A tyrosine on a loop near the N terminus marks one end of this site on a DUF5063 domain-containing protein from Bacteroidota. From there the site runs along a helix of mixed nonpolar and polar residues to several lysines. All structures and effects on binding here are computed, and none has been tested experimentally.

Target: MSEIPNHPVYSRNVLEMLTVANDYCMFMSKAETYSQKQLFDYLLKVGPLLYIKGSLLPDISVQNPDAAEKFLQEEEWESLFLALRKVLLKNDEFWFIDNSDLAENQAIKGSLSESFADIYQDLKDFLTLYQKSSLDAKENAVYELKQLFATHWGNRLVNAHKALHYLYYNLEEEEGKNRVSDFLV

Starting 69-residue minibinder: EEDFYEEFRELIEEYEDSGGDVDSALPYFLYLFSFAEYLRNFLGGSSDFEEDFPFFLNIFRNILEEERE

Co-folded model of the target and the binder:
């Protein structure tokens, strides 16, 4: 009598996370094909969705930590980073406040291309490990993605989203002003 | 118009032939297809169903093969 296992790694929340993560990674694999506006339109919608799904990931008791593995090569990360930077150009950098005790609330310069490449790395490693044949691999995939949500890609997503929102609505305003101004001058 | 659902049908038939409970499995996979279609429409997606299908098929195979653990 076979049935879908009851293990949390097969839960609806994990399946939905796999689906959203795959959409993100496939979109990003075509990054050079998008205009800046197309990139912002997508990221402003998928970003909050990724955050919601990240926050819904179940707690996992990992039985075999030795099944943990990383897959994304430095060359693939760098290729995405450069592709995004080429699309973003001067809009790549943003400022945010680092509230850690060591930073003493200093403004830190962030990079959208770096932020989204880092998010891609964590999601891609999750997708790859989850698709391994073993339950041990799936446990580690979900566990690590949840830990990295708290310490890595979740924070990057929040900081990047604030910058994206500001840029997107200022780009549209500036573009409109420039077109009207050009015709009148 | 390709019938990429034929590959999914074959996977479900293999699961049933091995003694699997299709009634419990099928709603999960149909839900994910619907969710993926919703995402493509909502996000204005760069992918279409044909591009996503190998990923979902692999996920489904992986889950169904893990049932014995």
């Amino acid at each position: 009598m076979s049935e879908i296992p009851n293990h949390p790694v097969y839960s609806r929340n994990v399946l939905e996370m796999l689906t959203v993560a795959n959409d993100y990674c496939m979109f990003m694999s075509k990054a050079e094909t998008y205009s800046q506006k197309q990139l912002f339109d997508y990221l402003l919608k998928v970003g909050p969705l990724l955050y919601i799904k990240g926050s819904l990931l179940p707690d996992i008791s990992v039985q075999n930590p030795d099944a943990a593995e990383k897959f994304l090569q430095e060359e693939e990360w760098e290729s995405l980073f450069l592709a995004l930077r080429k699309v973003l150009l001067k809009n790549d950098e943003f400022w945010f406040i680092d509230n850690s005790d060591l930073a003493e609330n200093q403004a830190i310069k962030g990079s959208l291309s770096e932020s989204f490449a880092d998010i891609y790395q964590d999601l891609k490693d999750f997708l790859t490990l989850y698709q391994k044949s073993s339950l041990d691999a799936k446990e580690n995939a979900v566990y690590e993605l949840k830990q990295l949500f708290a310490t890595h890609w979740g924070n990057r997503l929040v900081n990047a989203h604030k910058a994206l929102h500001y840029l997107y609505y200022n780009l549209e305003e500036e573009e409109g002003k420039n077109r009207v101004s050009d015709f009148l001058v | 118009e390709e019938d990429f659902y034929e590959e999914f049908r074959e996977l479900i038939e293999e699961y049933e032939d091995s003694g699997g409970d299709v009634d419990s499995a099928l709603p999960y996979f149909l839900y994910l297809f619907s969710f993926a279609e919703y995402l493509r429409n909502f996000l204005g997606g760069s992918s279409d169903f044909e591009e996503d299908f190998p990923f979902f098929l692999n996920i489904f195979r992986n889950i169904l093969e893990e049932e014995r653990e």

Each design carries two swaps in the binder and is compared with the parent, the best design so far. Swapped residues always belong to the binder, and their partners to the target.

The first design swaps Tyr15, which grazes the target's N terminus, to Met, and Ile63, which rests on target Tyr10, to Leu. The target is predicted to be bound worse than by the parent. Leu63 still meets Tyr10, but Met15 finds no lasting partner and packing elsewhere loosens, so shape may matter as well as hydrophobicity.

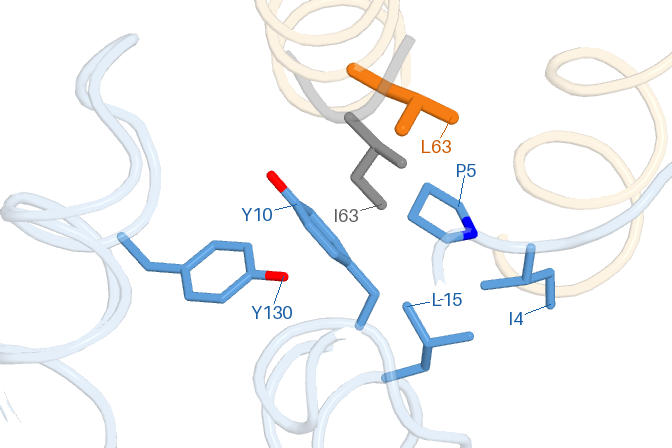
Ile63 to Leu near target Tyr10 and Tyr130, with the old side chain gray, the new one orange and target residues blue. Here and below, any dashes link polar atoms that lie close in one sampled model; a bond that most other predictions lack is treated as absent in the text.

Ala25, against target Ile4, goes to Ile, and Phe55, against Leu18, Asn22, Leu127 and Gln131, goes to Leu. The pair is likely to be detrimental to binding. Ile25 keeps its partner, but Leu55 loses both target leucines, which probably takes the longer reach of a ring.

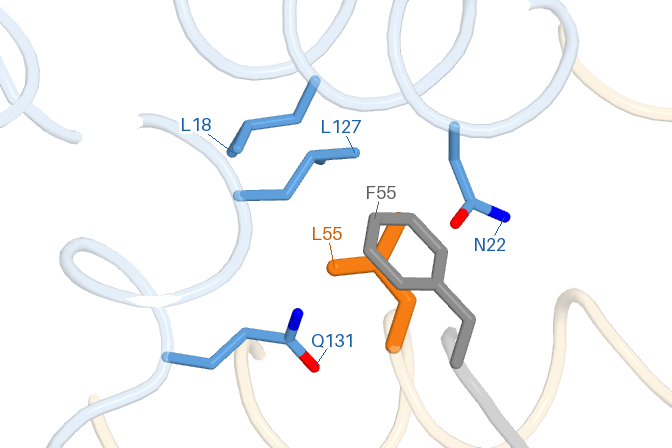
Phe55 to Leu, with target Leu18, Asn22, Leu127 and Gln131.

Tyr31 to Phe alters a ring that lies on target Arg12 and hydrogen-bonds to Glu16. Glu66 to Gln alters a residue that touches the Ser134–Leu135 stretch and forms a salt bridge with Lys138. In the model, this design underperforms the parent. Phe31 keeps the packing without the hydrogen bond, and Gln66 bonds to target backbone but loses Lys138. Either loss could be responsible.

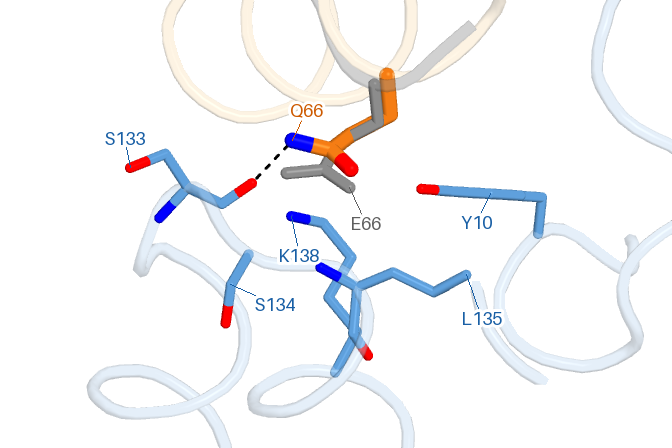
Glu66 to Gln, with target Tyr10, Ser133, Leu135 and Lys138.

Leu39, which covers target Thr19 and Val20, and Asn62, which hydrogen-bonds to the Gln131 backbone, both become Arg. The predicted outcome is a large loss of affinity. The binder cannot be placed reliably, so its contacts are unknown. Long, charged side chains may simply not fit at close-packed positions.

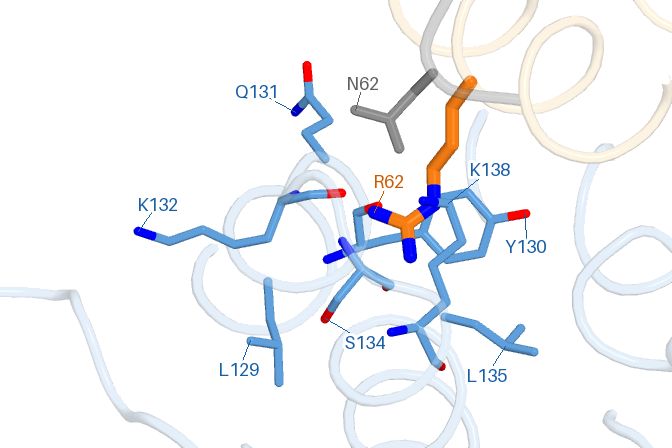
Asn62 to Arg, laid onto the parent's pose near target Gln131 and Lys138.

Asp52, at the edge of target Asn22 and Met26, and Phe56, which lies on Thr19, both become Asn. Modeled engagement of the target is reduced. Asn52 hydrogen-bonds to Asn22 and Asp23, and Asn56 to Thr19. Such bonds must compete with water and may not repay the lost aromatic packing.

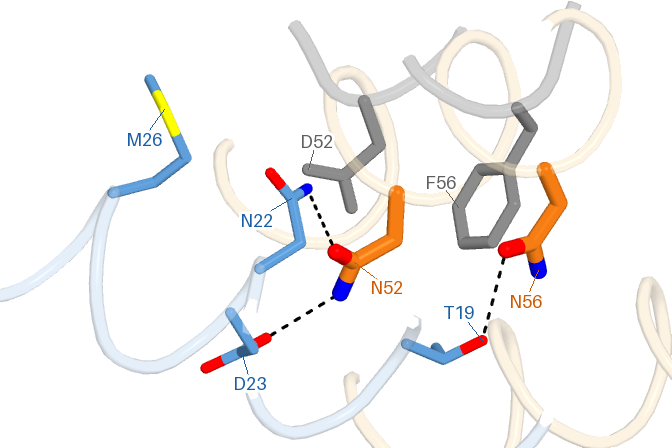
Asp52 to Asn and Phe56 to Asn, with target Thr19, Asn22 and Asp23.

Leu32, against target Leu15, goes to Met, and Glu66, the partner of Lys138, goes to Thr. This is predicted to make a better binder, and it becomes the parent. Met32 also reaches Leu18, while Thr66 nestles against Ser133 through Leu135 and hydrogen-bonds to Lys138 and the Ser133 backbone. The salt bridge therefore seems dispensable, though the gain cannot be assigned to one swap.

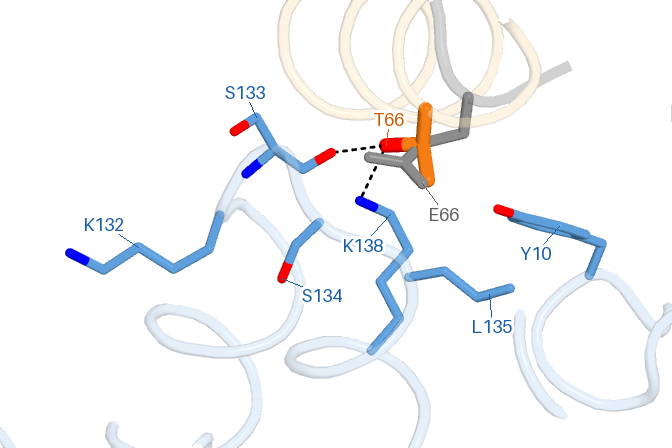
Glu66 to Thr, with target Ser133, Ser134, Leu135 and Lys138.

Tyr28 to Leu replaces a ring that touches target Ile4, Tyr10 and Leu15 and bonds to the Tyr10 backbone. Phe29 to Met replaces another that touches Ile4. The target is expected to be bound less well. Only the contact of Leu28 with Leu15 survives, suggesting that the rings help hold the target's N-terminal loop.

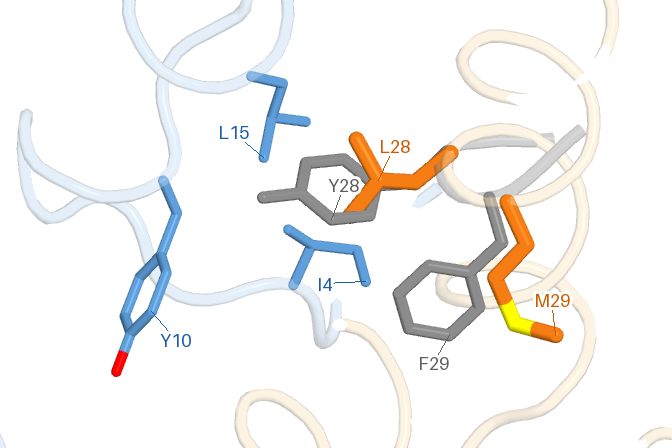
Tyr28 to Leu and Phe29 to Met, with target Ile4, Tyr10 and Leu15.

Tyr31, on target Arg12 and Glu16, goes to Pro, and Ser46, hydrogen-bonded to Tyr34, goes to Glu. These swaps are likely to harm binding. Pro31 retains only Arg12, and Glu46 has no stable partner. Proline also removes a backbone hydrogen bond donor and may distort the binder's second helix.

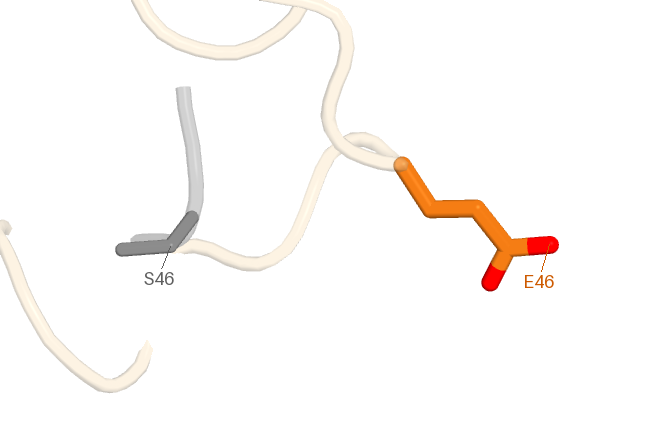
Ser46 to Glu, with the parent laid onto the new pose and no target residue close enough to draw.

Glu51, salt-bridged to target Lys30, goes to Asp, and Leu64, which brushes Met1, goes to Ala. The design is predicted to fall short of the parent. Asp51 touches Met26 but seems too short to reach Lys30, and Ala64 makes no lasting contact. Either could contribute.

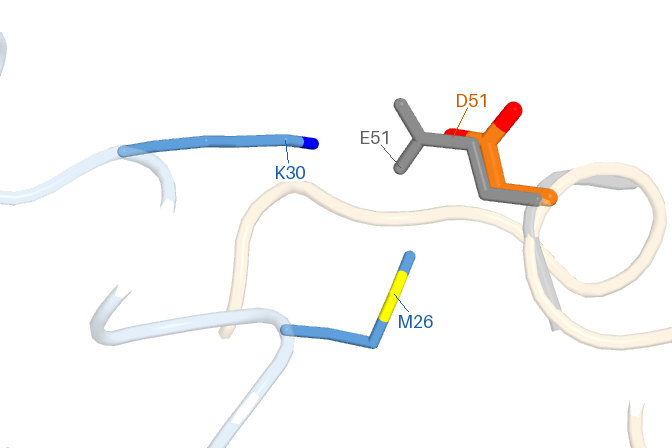
Glu51 to Asp, with target Met26 and Lys30.

Phe35, lying across target Glu16, Thr19 and Val20, goes to Tyr, and Asn62, bonded to the Gln131 backbone, goes to Ser. The prediction is a gain of affinity, and this design becomes the parent. Tyr35 keeps the ring's contacts and adds a hydrogen bond to Lys53. Ser62 stays against Gln131 and bonds to Lys138. Both plausibly help by engaging a lysine while retaining their packing.

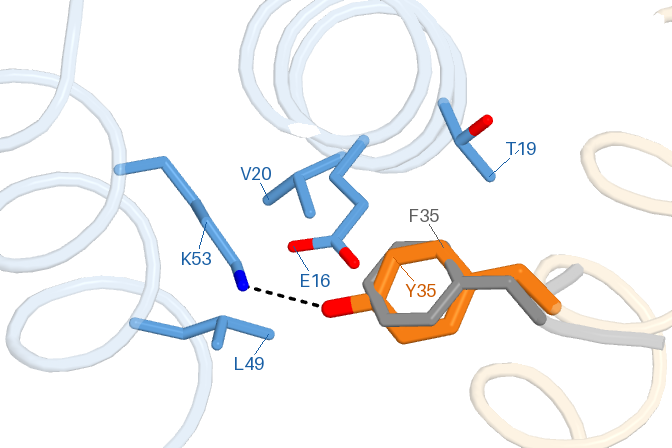
Phe35 to Tyr, with target Glu16, Thr19, Val20 and Lys53.

Gly19, in a loop just touching target Ser2, goes to Gln, and Glu51, which meets Met26 and Lys30, goes to Ala. Computed engagement is greatly reduced. Ala51 loses the salt bridge, Gln19 gains no partner, and several contacts with the target's N terminus disappear. The loop may need a backbone shape that glycine adopts most easily.

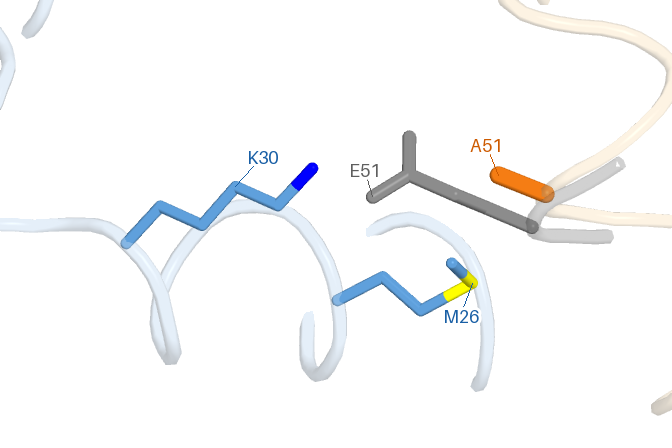
Glu51 to Ala, with target Met26 and Lys30.

Ser46, now hydrogen-bonded to target Lys30 and Tyr34, goes to Glu, while Glu51, also paired with Lys30, goes to Leu. The result is predicted to be an equivalent binder, and the parent is kept. Leu51 has no lasting contact, but Glu46 forms a salt bridge with Lys37 and touches Gln38. One charge pair may replace another. Glu51 is thus not essential, and the earlier losses may owe much to the accompanying swaps.

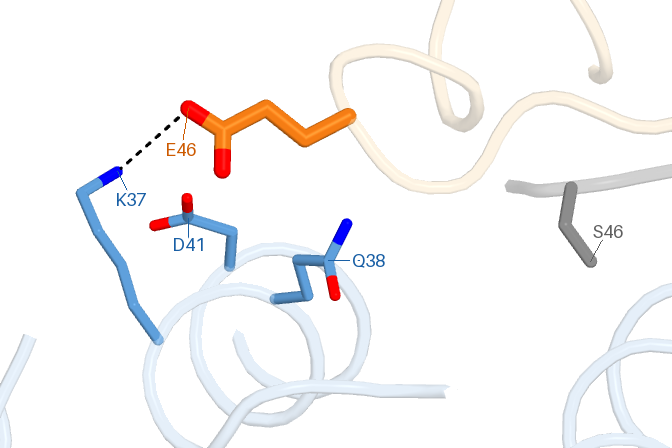
Ser46 to Glu near target Lys37, Gln38 and Asp41, with the parent laid onto the new pose.

Tyr5, away from the interface, goes to Phe, and Arg68, salt-bridged to target Asp136 and Glu139, goes to Asn. The target is expected to be bound about as well as by the parent, which stays. Phe5 remains out of contact, and Asn68 lies against Pro5 and bonds to Tyr10. The lost salt bridges may be worth little, or the new contacts may offset them.

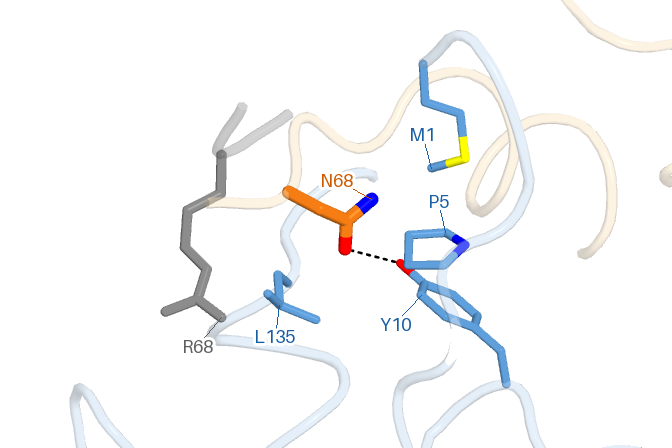
Arg68 to Asn near target Pro5, Tyr10 and Leu135, with the parent laid onto the new pose.

Ser24, which skims target Glu3, goes to Arg, and Phe56, on Thr19, goes to His. The pair is likely to weaken binding. Arg24 only grazes Ile4, and His56 trades packing on Thr19 for a hydrogen bond. Together with the Asn result, this suggests that a nonpolar ring suits position 56.

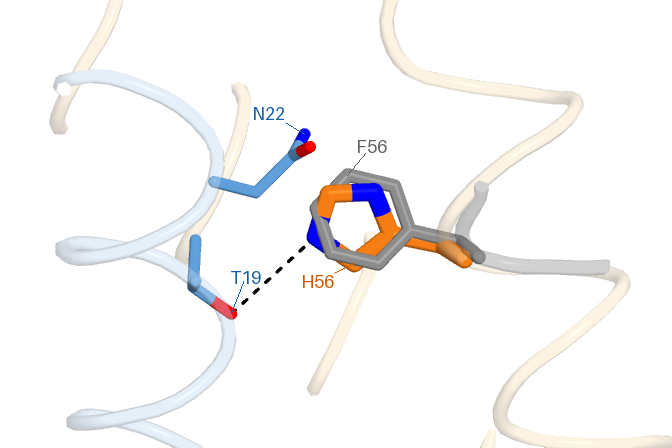
Phe56 to His, with target Thr19 and Asn22.

Ala25, now only lightly touching target Ile4, goes to Glu, and Gly45, at the fringe of Phe27 and Tyr42, goes to Ala. In the model, the design falls far below the parent. Glu25 presses on Ile4, Ala45 has no partner, and the binder's hydrogen bonds to Ser2 vanish. A charge beside Ile4 or a strained glycine loop could be the cause.

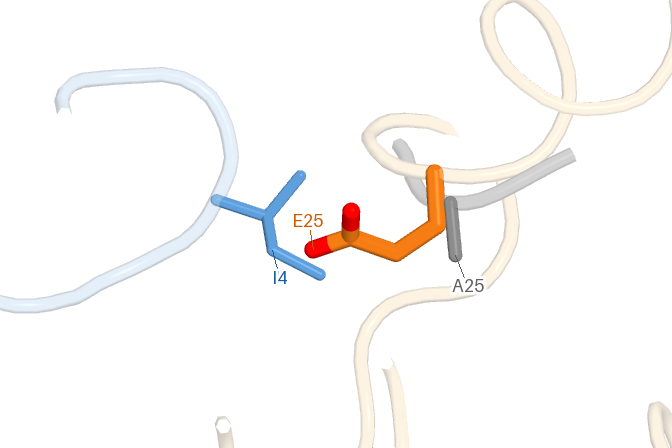
Ala25 to Glu, with target Ile4.

Leu39, over target Thr19 and Val20, and Ser46, bonded to Lys30 and Tyr34, both become Pro. A large loss of affinity is predicted. Pro39 touches Asp23 instead, Pro46 loses its partners, and binder Tyr35 slips off Val20. Proline probably disturbs the helix as well as uncovering the patch.

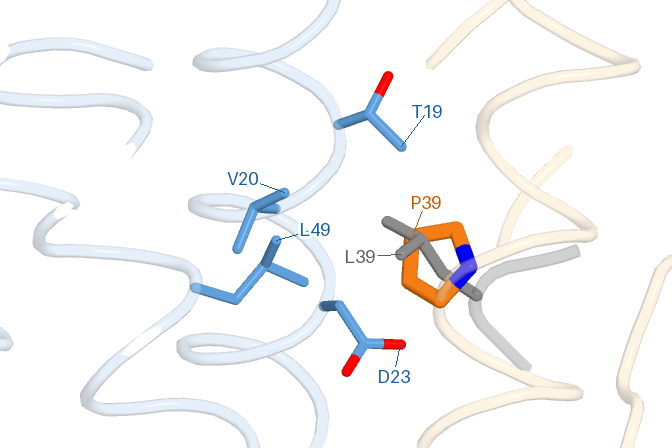
Leu39 to Pro, with target Thr19, Val20 and Asp23.

Ser47, marginally touching target Asp23, Met26 and Lys30, goes to Asn, and Glu67, whose backbone bonds to that of Ser133 and Leu135, goes to Asp. Predicted engagement is comparable to the parent's, and neither swap is kept. Asn47 meets Met26 and hydrogen-bonds to Lys30, while Asp67 loses contact, so the changes may cancel.

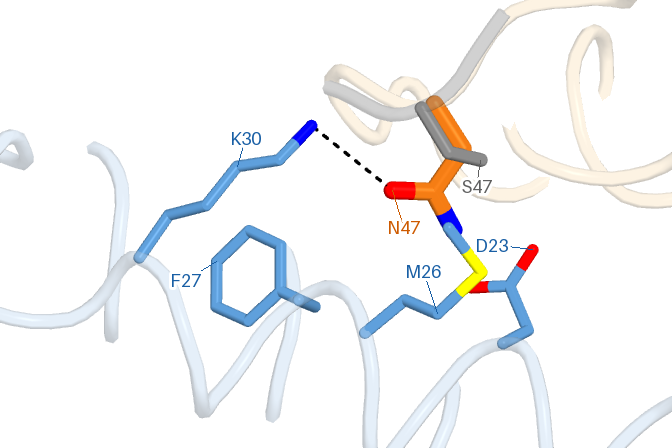
Ser47 to Asn, with target Asp23, Met26, Phe27 and Lys30.

The best design carries Leu32 to Met, Phe35 to Tyr, Asn62 to Ser and Glu66 to Thr. It is predicted to bind far better than the starting design, and its interface is modeled with confidence.

Final binder: EEDFYEEFRELIEEYEDSGGDVDSALPYFLYMFSYAEYLRNFLGGSSDFEEDFPFFLNIFRSILETERE

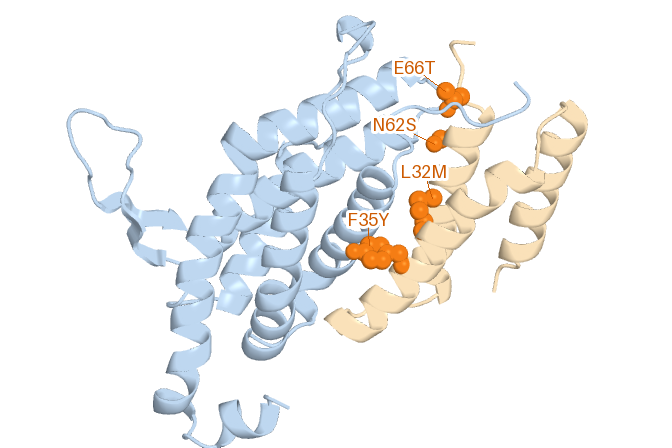
The final complex, with the target pale blue, the binder pale orange and the changed side chains as orange spheres.

For this target, the predictions favor aromatic and nonpolar cover along the helix from Leu15 to Asn22, with the caveat that every swap was tested in a pair. On the binder, that means Met32 against target Leu15, Leu39 and Phe56 over Thr19, and Phe55 reaching Leu18 and Leu127. Tyrosines suit binder positions 28, beside target Ile4 and Tyr10, and 31 and 35, where hydroxyls reach target Glu16 and Lys53. Small hydroxyl side chains at binder positions 62 and 66 suit the target stretch from Gln131 to Lys138, while individual salt bridges at the rim appear replaceable.

The predictions disfavor proline in the binder's second helix, arginine at positions 39 and 62 together, polar replacements for Phe56 and smaller ones for Tyr28 or Phe55. Binder Gly19, Ala25 and Gly45 are best left alone, since the designs that enlarge them all fare worse in the models.